A lysine on one of the target's helices, with an aspartate on a nearby loop, gave this site its character: opposite charges side by side, next to a stretch of exposed backbone. The target was a probable nicotinate-nucleotide adenylyltransferase from Lachnospiraceae, and the binder was a nanobody, numbered sequentially along its chain. All structures were computed, so every effect on binding described here is a prediction rather than a measurement.

Target sequence: MEMRQQKIGIMGGTFDPIHYGHLLIAQSAADEFQLDKVLFVPTGKSPHKQEELVTDAEKRCHMVKLAIASNEKFCFCDMEVKNQGVNYTYATLEKLWKLYDDSRLYFIMGGDSLKDFSSWREPGLICKYAVILAAVRDEMAGLEMRETIEELSELYQAKIHMLHSPNFSVSSRSIRERLKKNHSVRYLVPDEVREFIYREKIYTGGIL

Starting nanobody: EVQLVESGGGLVQAGGSLRLSCVASGIQLFDPQRAWYRQPPGNERDWVATIVQGFIFQADSVKGRFTVSRDNAKNTLYLQMNSLEPEDTATYYCWDSNITIWGQGTLVTVSS

Structure prediction before any mutation:
Amino acid sequence: MEMRQQKIGIMGGTFDPIHYGHLLIAQSAADEFQLDKVLFVPTGKSPHKQEELVTDAEKRCHMVKLAIASNEKFCFCDMEVKNQGVNYTYATLEKLWKLYDDSRLYFIMGGDSLKDFSSWREPGLICKYAVILAAVRDEMAGLEMRETIEELSELYQAKIHMLHSPNFSVSSRSIRERLKKNHSVRYLVPDEVREFIYREKIYTGGIL
Amino acid sequence: EVQLVESGGGLVQAGGSLRLSCVASGIQLFDPQRAWYRQPPGNERDWVATIVQGFIFQADSVKGRFTVSRDNAKNTLYLQMNSLEPEDTATYYCWDSNITIWGQGTLVTVSS
């Protein structure tokens, strides 16, 4: 059998909650770039004072586990939530780059986040450790993003590719708002995640 | 790299029980996630159950009938299958988050 370098996707996010938009992007990345697996890495504690707006890491992690349990390419990774300090993407990627020293890393991000990429901590190191996959929402968004990709690729000597996935225009925030209004989120999140949210009263608690 | 060996399959009548075993060997890079999949004759491989950090997740078709457990001392994953139905006939494979190659599997045949 021929020696082959593993291709590992990194799907970071708050996942508050995880939803089909996240899963579609991750699956599309695995398909288009022939990834061997995708690590779902929930974010640790935010340094911002808006912590009351972020669900406990234990609950966010459990929702991720529920959502990905049936997919042989998706794996859960708690390295950020186990870290006591502030988590930066470059530092997480550095740890993974060292741990998977014979693998190629693919960092999966939303295309709208690419506009602010230069303001992240150590964007040059991120590009050193990983190929960047920037998810686009549709054909028109992809055309608008091309110039940004070209600029960032030249600036950081980076490999940045557009990632095409089925359009799913639902955010975690909109899901939380629907639950606050007592609207159903069926078909927006996996059923097991929806059931967990209701059982634990995560977003349906009576805060007015 | 992790290597997996499944065992415990066989012929059983509907309503019967079997316990499958999967012995894992090799070096793991981080907390392993383990799962059972099955491939019915002439069909694609289907998910059965996953264990992650002690939490168990199961396909609807097996809830209440199948139980996943592990023995860390023996590095072994188990699938206890009760109330077997002919539709459970398949080759059963275990999975670990660190594998790239599936094992041989173990055949379970449930007769009516």
């Amino acid at each position: 059998m021929e020696m082959r370098q593993q291709k590992i996707g990194i799907m970071g996010g708050t996942f508050d909650p995880i939803h089909y938009g996240h899963l579609l992007i991750a699956q599309s990345a695995a398909d288009e770039f022939q990834l061997d697996k995708v690590l779902f890495v929930p974010t640790g504690k935010s340094p911002h004072k808006q912590e009351e707006l972020v669900t406990d890491a234990e609950k966010r992690c459990h929702m991720v586990k529920l959502a990905i349990a049936s997919n042989e390419k998706f794996c859960f990774c708690d390295m950020e939530v186990k870290n006591q300090g502030v988590n930066y993407t470059y530092a997480t990627l550095e740890k993974l780059w060292k741990l998977y020293d014979d693998s190629r890393l693919y960092f999966i991000m939303g295309g709208d986040s690419l506009k602010d990429f230069s303001s992240w901590r150590e964007p040059g190191l991120i590009c050193k450790y990983a190929v960047i996959l920037a998810a686009v929402r549709d054909e028109m968004a992809g055309l608008e993003m091309r110039e940004t990709i070209e600029e960032l690729s030249e600036l950081y000597q980076a490999k940045i590719h557009m990632l095409h996935s089925p359009n799913f225009s639902v955010s975690s925030r909109s899901i939380r708002e629907r639950l606050k209004k007592n609207h159903s989120v069926r078909y927006l999140v996996p059923d097991e995640v929806r059931e967990f949210i209701y059982r634990e009263k995560i977003y349906t608690g009576g805060i007015l | 790299e992790v290597q997996l060996v499944e065992s415990g399959g066989g012929l059983v009548q509907a309503g019967g029980s079997l316990r499958l075993s999967c012995v894992a060997s090799g070096i793991q890079l981080f907390d392993p996630q383990r799962a059972w999949y099955r491939q019915p004759p002439g069909n694609e491989r289907d998910w059965v159950a996953t264990i992650v950090q002690g939490f168990i997740f199961q396909a609807d078709s097996v809830k209440g009938r199948f139980t996943v457990s592990r023995d860390n001392a023996k590095n072994t994953l188990y699938l206890q299958m009760n109330s077997l139905e002919p539709e459970d006939t398949a080759t059963y494979y275990c999975w670990d988050s660190n594998i790239t190659i599936w094992g041989q599997g173990t055949l379970v045949t449930v007769s009516s």

In the starting model, the binder's CDR2 lay along the target helix bearing His62, Lys65, Leu66 and Ala69. CDR1 reached the target's Phe76, Leu99 and Tyr100, while CDR3 met its Lys37, Glu72 and Cys75. Each round mutated the working design, the best so far, and was compared with it.

The first round combined L29P/Q53F. Leu29 in CDR1 had rested against the target's Leu99 and Tyr100, and Gln53 in CDR2 had hydrogen-bonded to its Lys65 and Asp78. Following these mutations, the binder was predicted to bind far less tightly. The model could not place it reliably. Phenylalanine cannot make glutamine's hydrogen bonds and proline restricts a loop, so either could have been responsible.

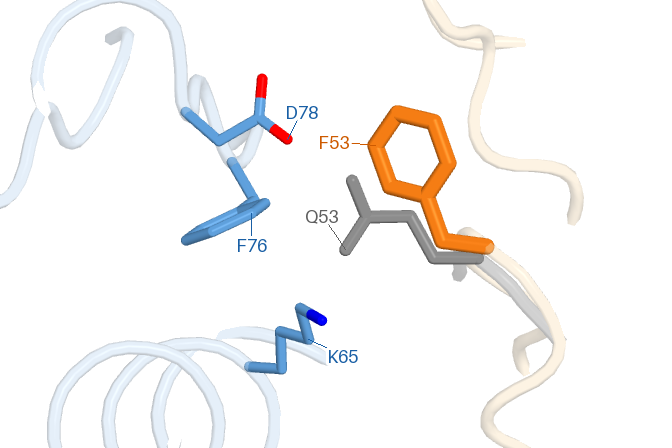
Q53F laid onto the earlier design's pose, with the old side chain gray, the new one orange, and target Lys65, Phe76 and Asp78 blue. Each close-up shows one of several predicted models, with close polar atoms joined by dashes; the text counts only contacts that most of the models share.

Next came I99N, at a CDR3 isoleucine with no steady target contact. When introduced, it had essentially no effect on predicted binding and was not kept. Asn99 only grazed the target's Lys37, and the binder's Gln33 stopped leaning on Phe76. The position probably lay too far out to matter much.

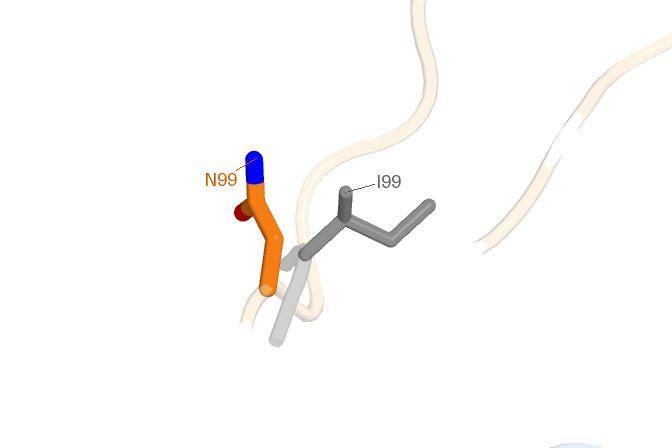
I99N, with no target residue close enough to be drawn.

Q53K replaced the glutamine that linked the target's Lys65 and Asp78. With this mutation made, recognition was expected to deteriorate sharply. Lys53 did form a salt bridge with Asp78, and the binder's Phe30 gained contact with Cys77, but the hydrogen bond to Lys65 vanished. A positive charge that suited one target residue probably repelled its neighbor.

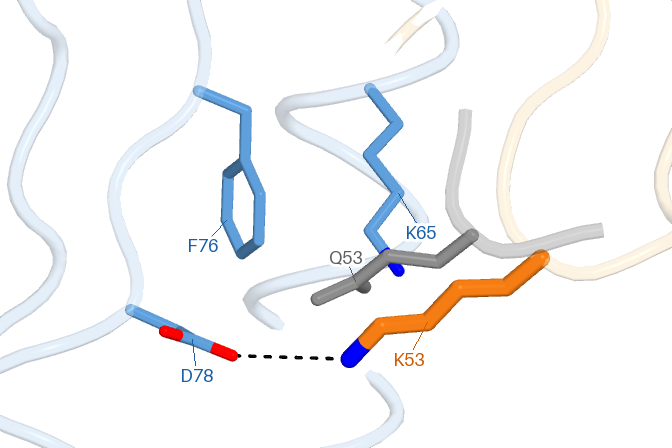
Q53K with target Lys65, Phe76 and Asp78.

F30W enlarged a CDR1 ring that lay against the target's Leu99 and Tyr100. Set against the working design, it came out in a predicted tie and was left behind. Trp30 kept Leu99 and exchanged Tyr100 for Cys77, while the binder's Gln33 lost its nonpolar contact with Phe76. The extra bulk apparently moved contacts around without net benefit.

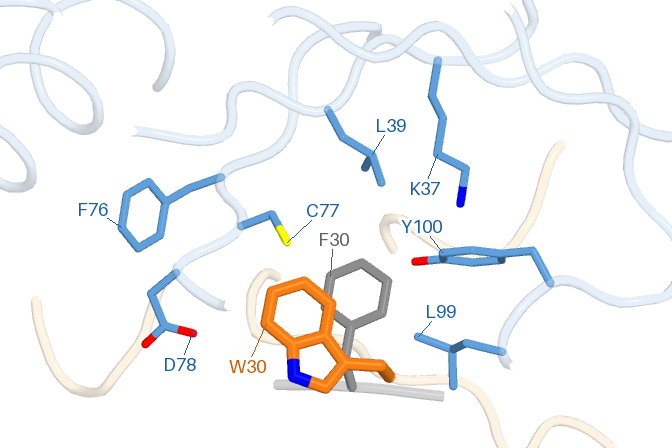
F30W with target residues including Cys77, Leu99 and Tyr100.

F30L put an aliphatic side chain in place of the same ring, beside the target's Leu99 and Tyr100. In this variant, modeled recognition was better, and it became the working design. Leu30 touched the same partners as phenylalanine, so the contacts did not explain the gain. Evidently the position did not need a ring.

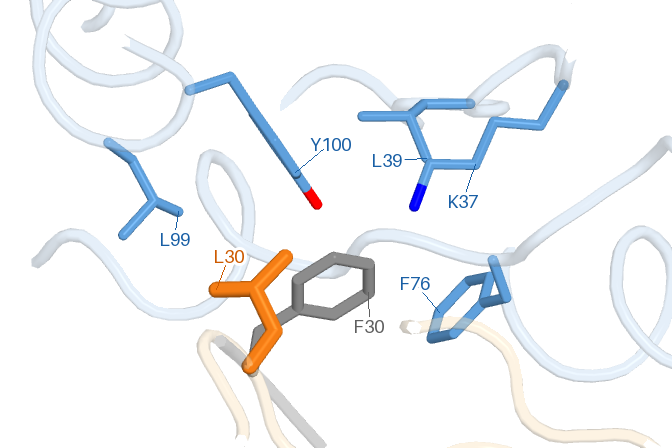
F30L with target residues including Leu99 and Tyr100.

W95R changed a CDR3 tryptophan that hydrogen-bonded to the backbone of the target's Glu72 and pressed against Glu72 and Cys75. The computed verdict was a probable gain in affinity, and the mutation was carried forward alongside F30L. Arg95 kept the backbone bond but gave up the packing. New hydrogen bonds joined the binder's Gln33 to the Phe74 backbone, its Asn98 backbone to Lys37, and its Thr100 to Gln6, while CDR1 lost nonpolar contacts with Tyr100 and Phe76. Those bonds may have outweighed the losses. A positive charge may also have suited the target's nearby Asp36 and Glu72, although no salt bridge appeared.

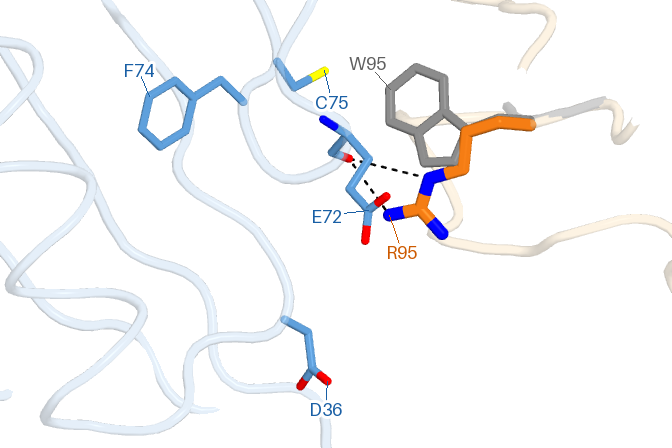
W95R with target Asp36, Glu72, Phe74 and Cys75.

Q53D placed an acid where glutamine bonded to the target's Lys65 and Asp78 and now also touched Phe76. After this mutation, the binder was expected to hold the target much less tightly. Asp53 formed a salt bridge with Lys65 but sat close to the like-charged Asp78. CDR3 also lost Arg95's bond to Glu72 and Thr100's contact with Lys37. This mirrored Q53K: either charge probably found both a partner and an opponent, whereas a neutral amide could accept a hydrogen bond from the lysine and donate one to the aspartate.

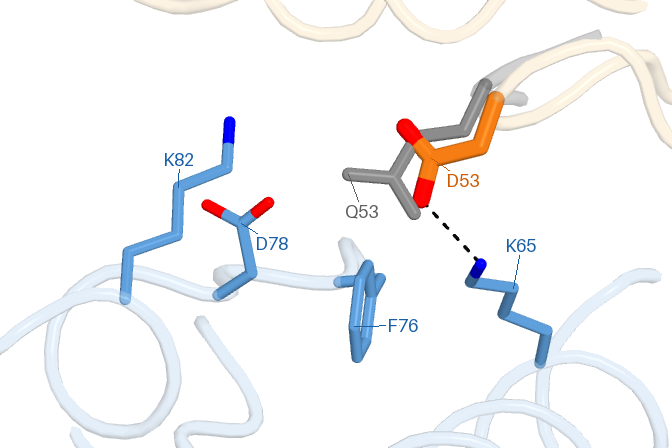
Q53D with target Lys65, Phe76, Asp78 and Lys82.

S97T added a methyl group to the CDR3 serine resting on the target's Cys75. Its introduction left predicted binding about the same, and serine stayed. Thr97 made the same contact, suggesting that there was room for a small neutral addition but little to gain from it.

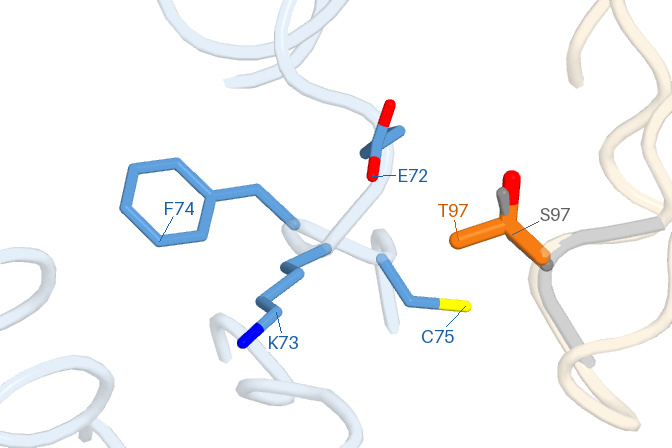
S97T with target Glu72, Lys73, Phe74 and Cys75.

V52L/S97E altered both CDR2, where Val52 sat against the target's Lys65 and Phe76, and CDR3, where Ser97 met Cys75. Once both were made, recognition was predicted to fall steeply. No dependable binding arrangement emerged. Crowding by leucine and the charge of glutamate were both plausible causes, which this round could not separate.

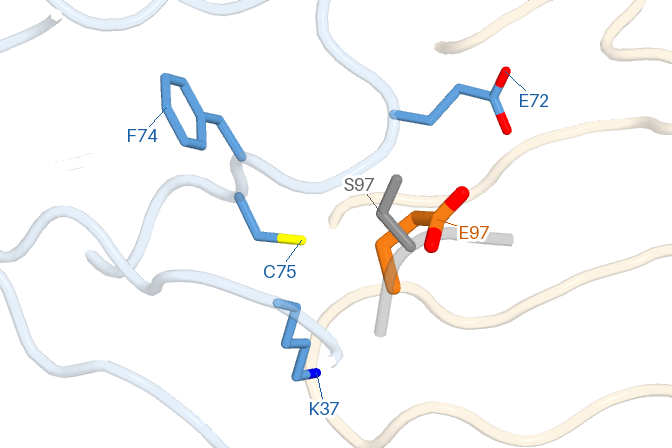
S97E, from the V52L/S97E variant, with target Lys37, Glu72, Phe74 and Cys75.

S97D put a short acid in place of the serine beside the target's Cys75. In the modeled comparison, the working design had a large advantage. The variant's position on the target was uncertain, leaving no contacts to interpret. Since threonine had been tolerated, charge was a likelier problem than size, perhaps because the target's Glu72 lay nearby.

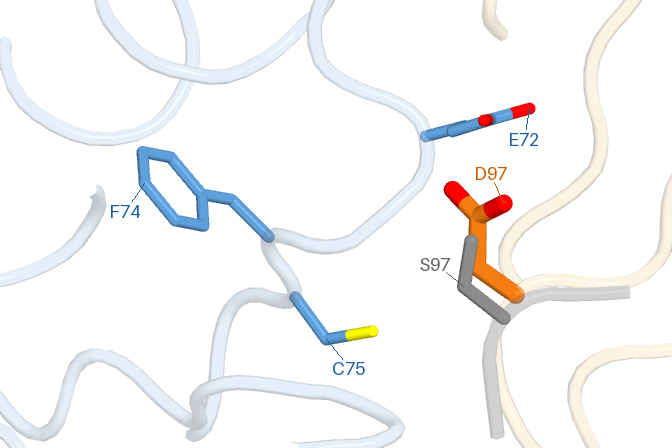
S97D with target Glu72, Phe74 and Cys75.

F55I/F57Y changed the CDR2 rings facing the target helix. Phe55 had touched His62, and Phe57 had covered His62, Lys65, Leu66 and Ala69. Predicted recognition was poorer in this variant, which was set aside. Tyr57 retained those contacts and added a hydrogen bond to His62, but Ile55 only brushed His62 and Lys65. Looser packing at 55 or an awkwardly placed hydroxyl at 57 might have outweighed the new bond.

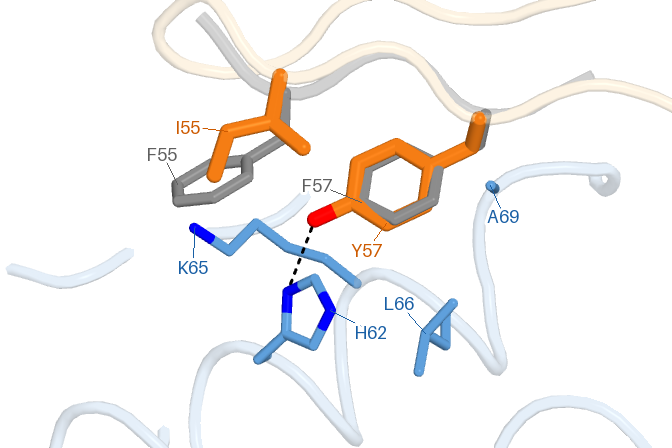
F55I/F57Y with target His62, Lys65, Leu66 and Ala69.

Q33R lengthened a CDR1 residue that hydrogen-bonded to the backbone of the target's Phe74 and Phe76 and touched Cys75. The computed reading was a probable large loss in affinity. The model found no convincing way to seat this binder. Glutamine can both donate to and accept from an exposed strand, whereas arginine's side chain only donates and was probably too long for the space.

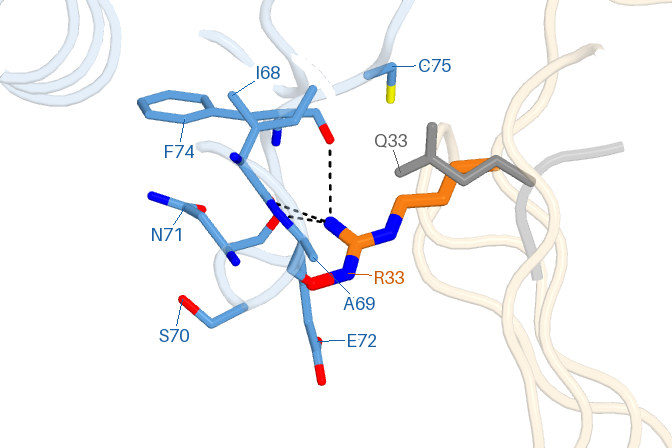
Q33R with target residues including Glu72, Phe74 and Cys75.

R95D reversed the charge of the residue bonded to the target's Glu72 backbone. Following this change, the binder was predicted to bind far more weakly. Its placement became unreliable. Both tryptophan and arginine had offered a hydrogen-bond donor with some reach. Aspartate offered none, and was probably repelled by the target's Asp36 and Glu72 as well.

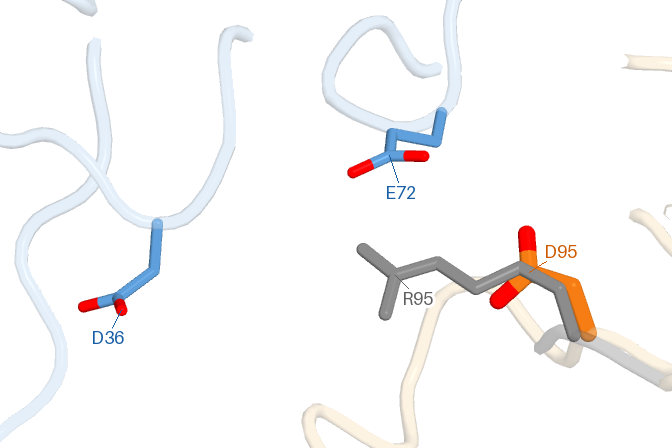
R95D laid onto the earlier design's pose, with target Asp36 and Glu72.

S97E was then tried alone, replacing the serine against the target's Cys75. When introduced, it severely impaired predicted binding. Again the model could not settle on a complex, consistent with an acid being unwelcome here at either length. Glutamate alone was therefore enough to account for the V52L/S97E result, leaving the effect of V52L unknown.

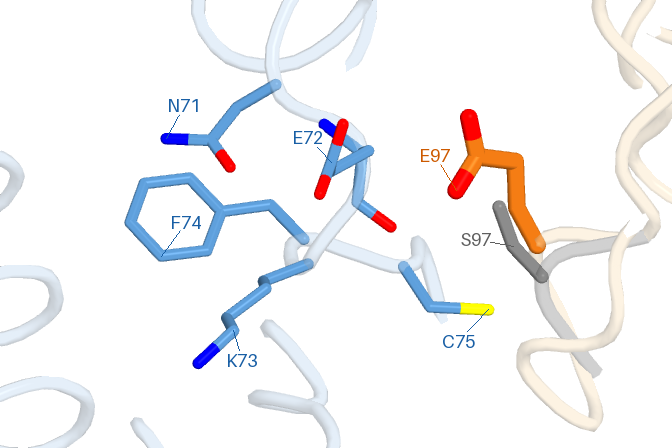
S97E laid onto the earlier design's pose, with target residues including Glu72 and Cys75.

V52W put a large ring where valine met the target's Lys65 and Phe76. With this substitution, recognition was expected to worsen greatly. Trp52 kept both partners and reached Ile68 and Ala69, and the binder's Arg95 came to rest on Glu72. However, its Thr50 lost packing against Ala69, and its Gln53 against Phe76. The ring probably gained its contacts by wedging its neighbors away.

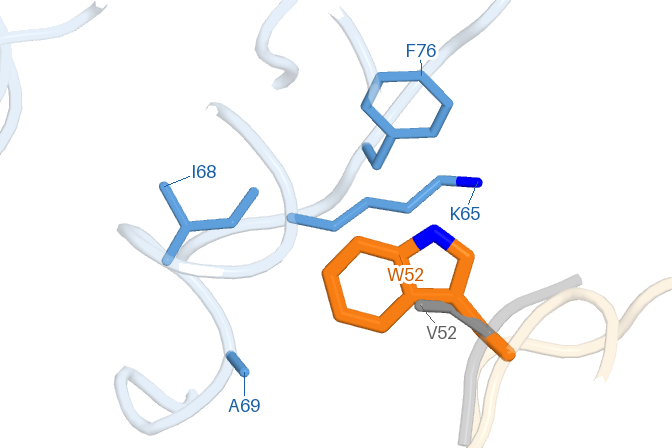
V52W with target Lys65, Ile68, Ala69 and Phe76.

N98D/T100V changed CDR3, where Asn98 bonded through its backbone to the target's Lys37, and Thr100 bonded to Gln6 and touched Lys37. Against the working design, the prediction was roughly a tie, and neither mutation was adopted. Asp98 kept the backbone bond, which needs no particular side chain. Val100 lay against Gln6 and Lys37, and the binder's Arg95 gained packing on Glu72, so nonpolar contact may have made up for the missing hydrogen bond.

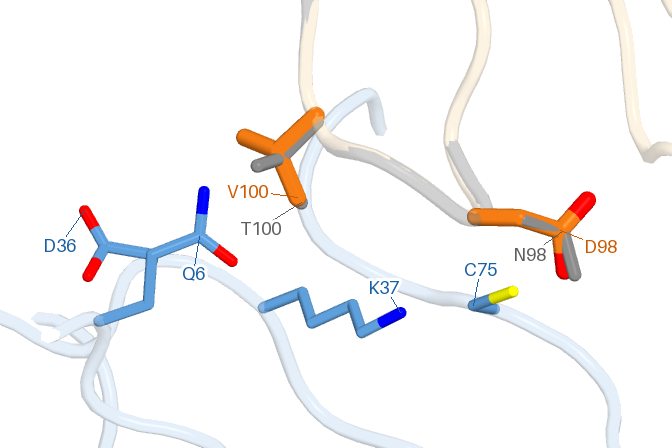
N98D/T100V with target Gln6, Asp36, Lys37 and Cys75.

F57S/S97P replaced the ring covering the target's His62, Lys65, Leu66 and Ala69, together with the serine on Cys75. Modeled recognition was much poorer in this variant. Ser57 scarcely reached Leu66 and Ala69, although the binder's Phe55 spread onto Lys65 and Leu66. Pro97 still touched Cys75, but the bonds from Arg95 and Asn98 to the target disappeared, and the binder's Asp60 approached the like-charged Glu192. Lost nonpolar cover, a distorted CDR3 or both could have been the cause.

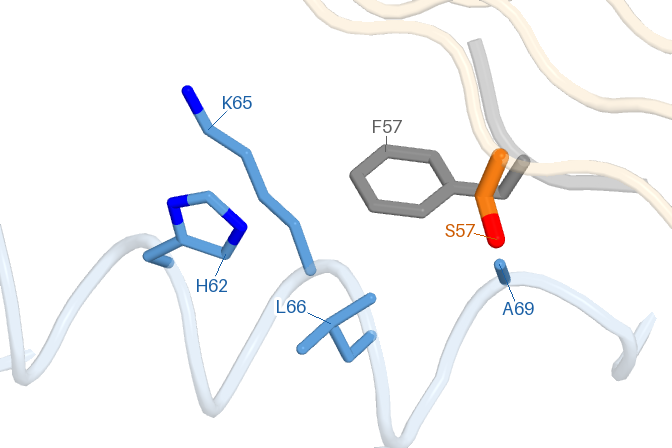
F57S, from the F57S/S97P variant, with target His62, Lys65, Leu66 and Ala69.

F55V/F57V shrank both the ring on the target's His62 and the ring spanning His62, Lys65, Leu66 and Ala69. The models pointed to a probable gain in affinity, and the pair entered the working design. Val55 lay against His62 and Lys65, and Val57 against Leu66, Ala69 and Glu192, while the binder's Gln33 lost contact with Cys75. Compact nonpolar side chains may have shared the helix surface more comfortably than the rings, though neither valine was tested alone.

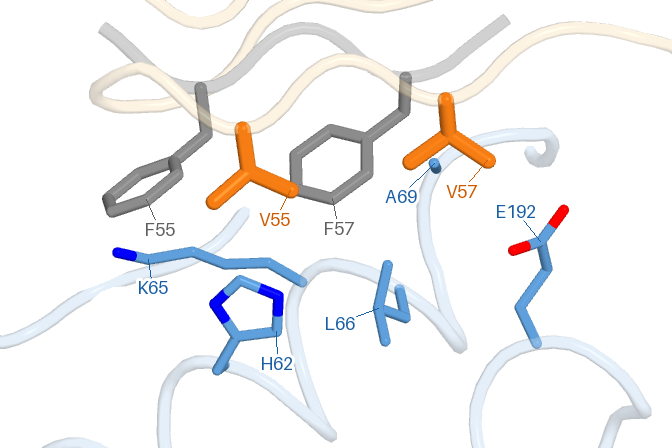
F55V/F57V with target His62, Lys65, Leu66, Ala69 and Glu192.

That variant, carrying F30L/F55V/F57V/W95R, was the best design overall. It was predicted to bind far better than the starting nanobody, and its interface was modeled with confidence.

Final nanobody: EVQLVESGGGLVQAGGSLRLSCVASGIQLLDPQRAWYRQPPGNERDWVATIVQGVIVQADSVKGRFTVSRDNAKNTLYLQMNSLEPEDTATYYCRDSNITIWGQGTLVTVSS

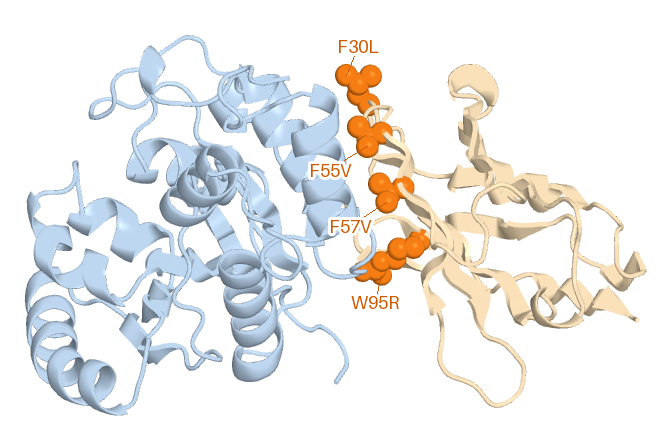
The final complex, with the target pale blue, the binder pale orange, and side chains that differ from the start as orange spheres.

Taken together, the predictions favored a binder that satisfied the target's exposed backbone. Gln33 bonded to Phe74 and Phe76, and a long donor at 95, with arginine preferred to tryptophan, bonded to Glu72. The binder's Tyr37, Trp47 and Thr50 added backbone bonds at Glu72 and Ala69, and its Lys63 formed a salt bridge with Glu192, though none of these was varied.

Facing the target's Lys65 and Asp78, the models preferred neutral glutamine at binder position 53. Along the helix they favored compact nonpolar side chains, with valine at 52 and paired valines at 55 and 57. Position 97 suited a small neutral serine or threonine, and leucine was favored at 30 despite having no steady contact in the final model. Positions 98 to 100 tolerated the changes tried. The predictions argued against either charge at 53, acids at 95 or 97, arginine at 33 and tryptophan at 52, even where the newcomer gained a salt bridge or touched more of the target.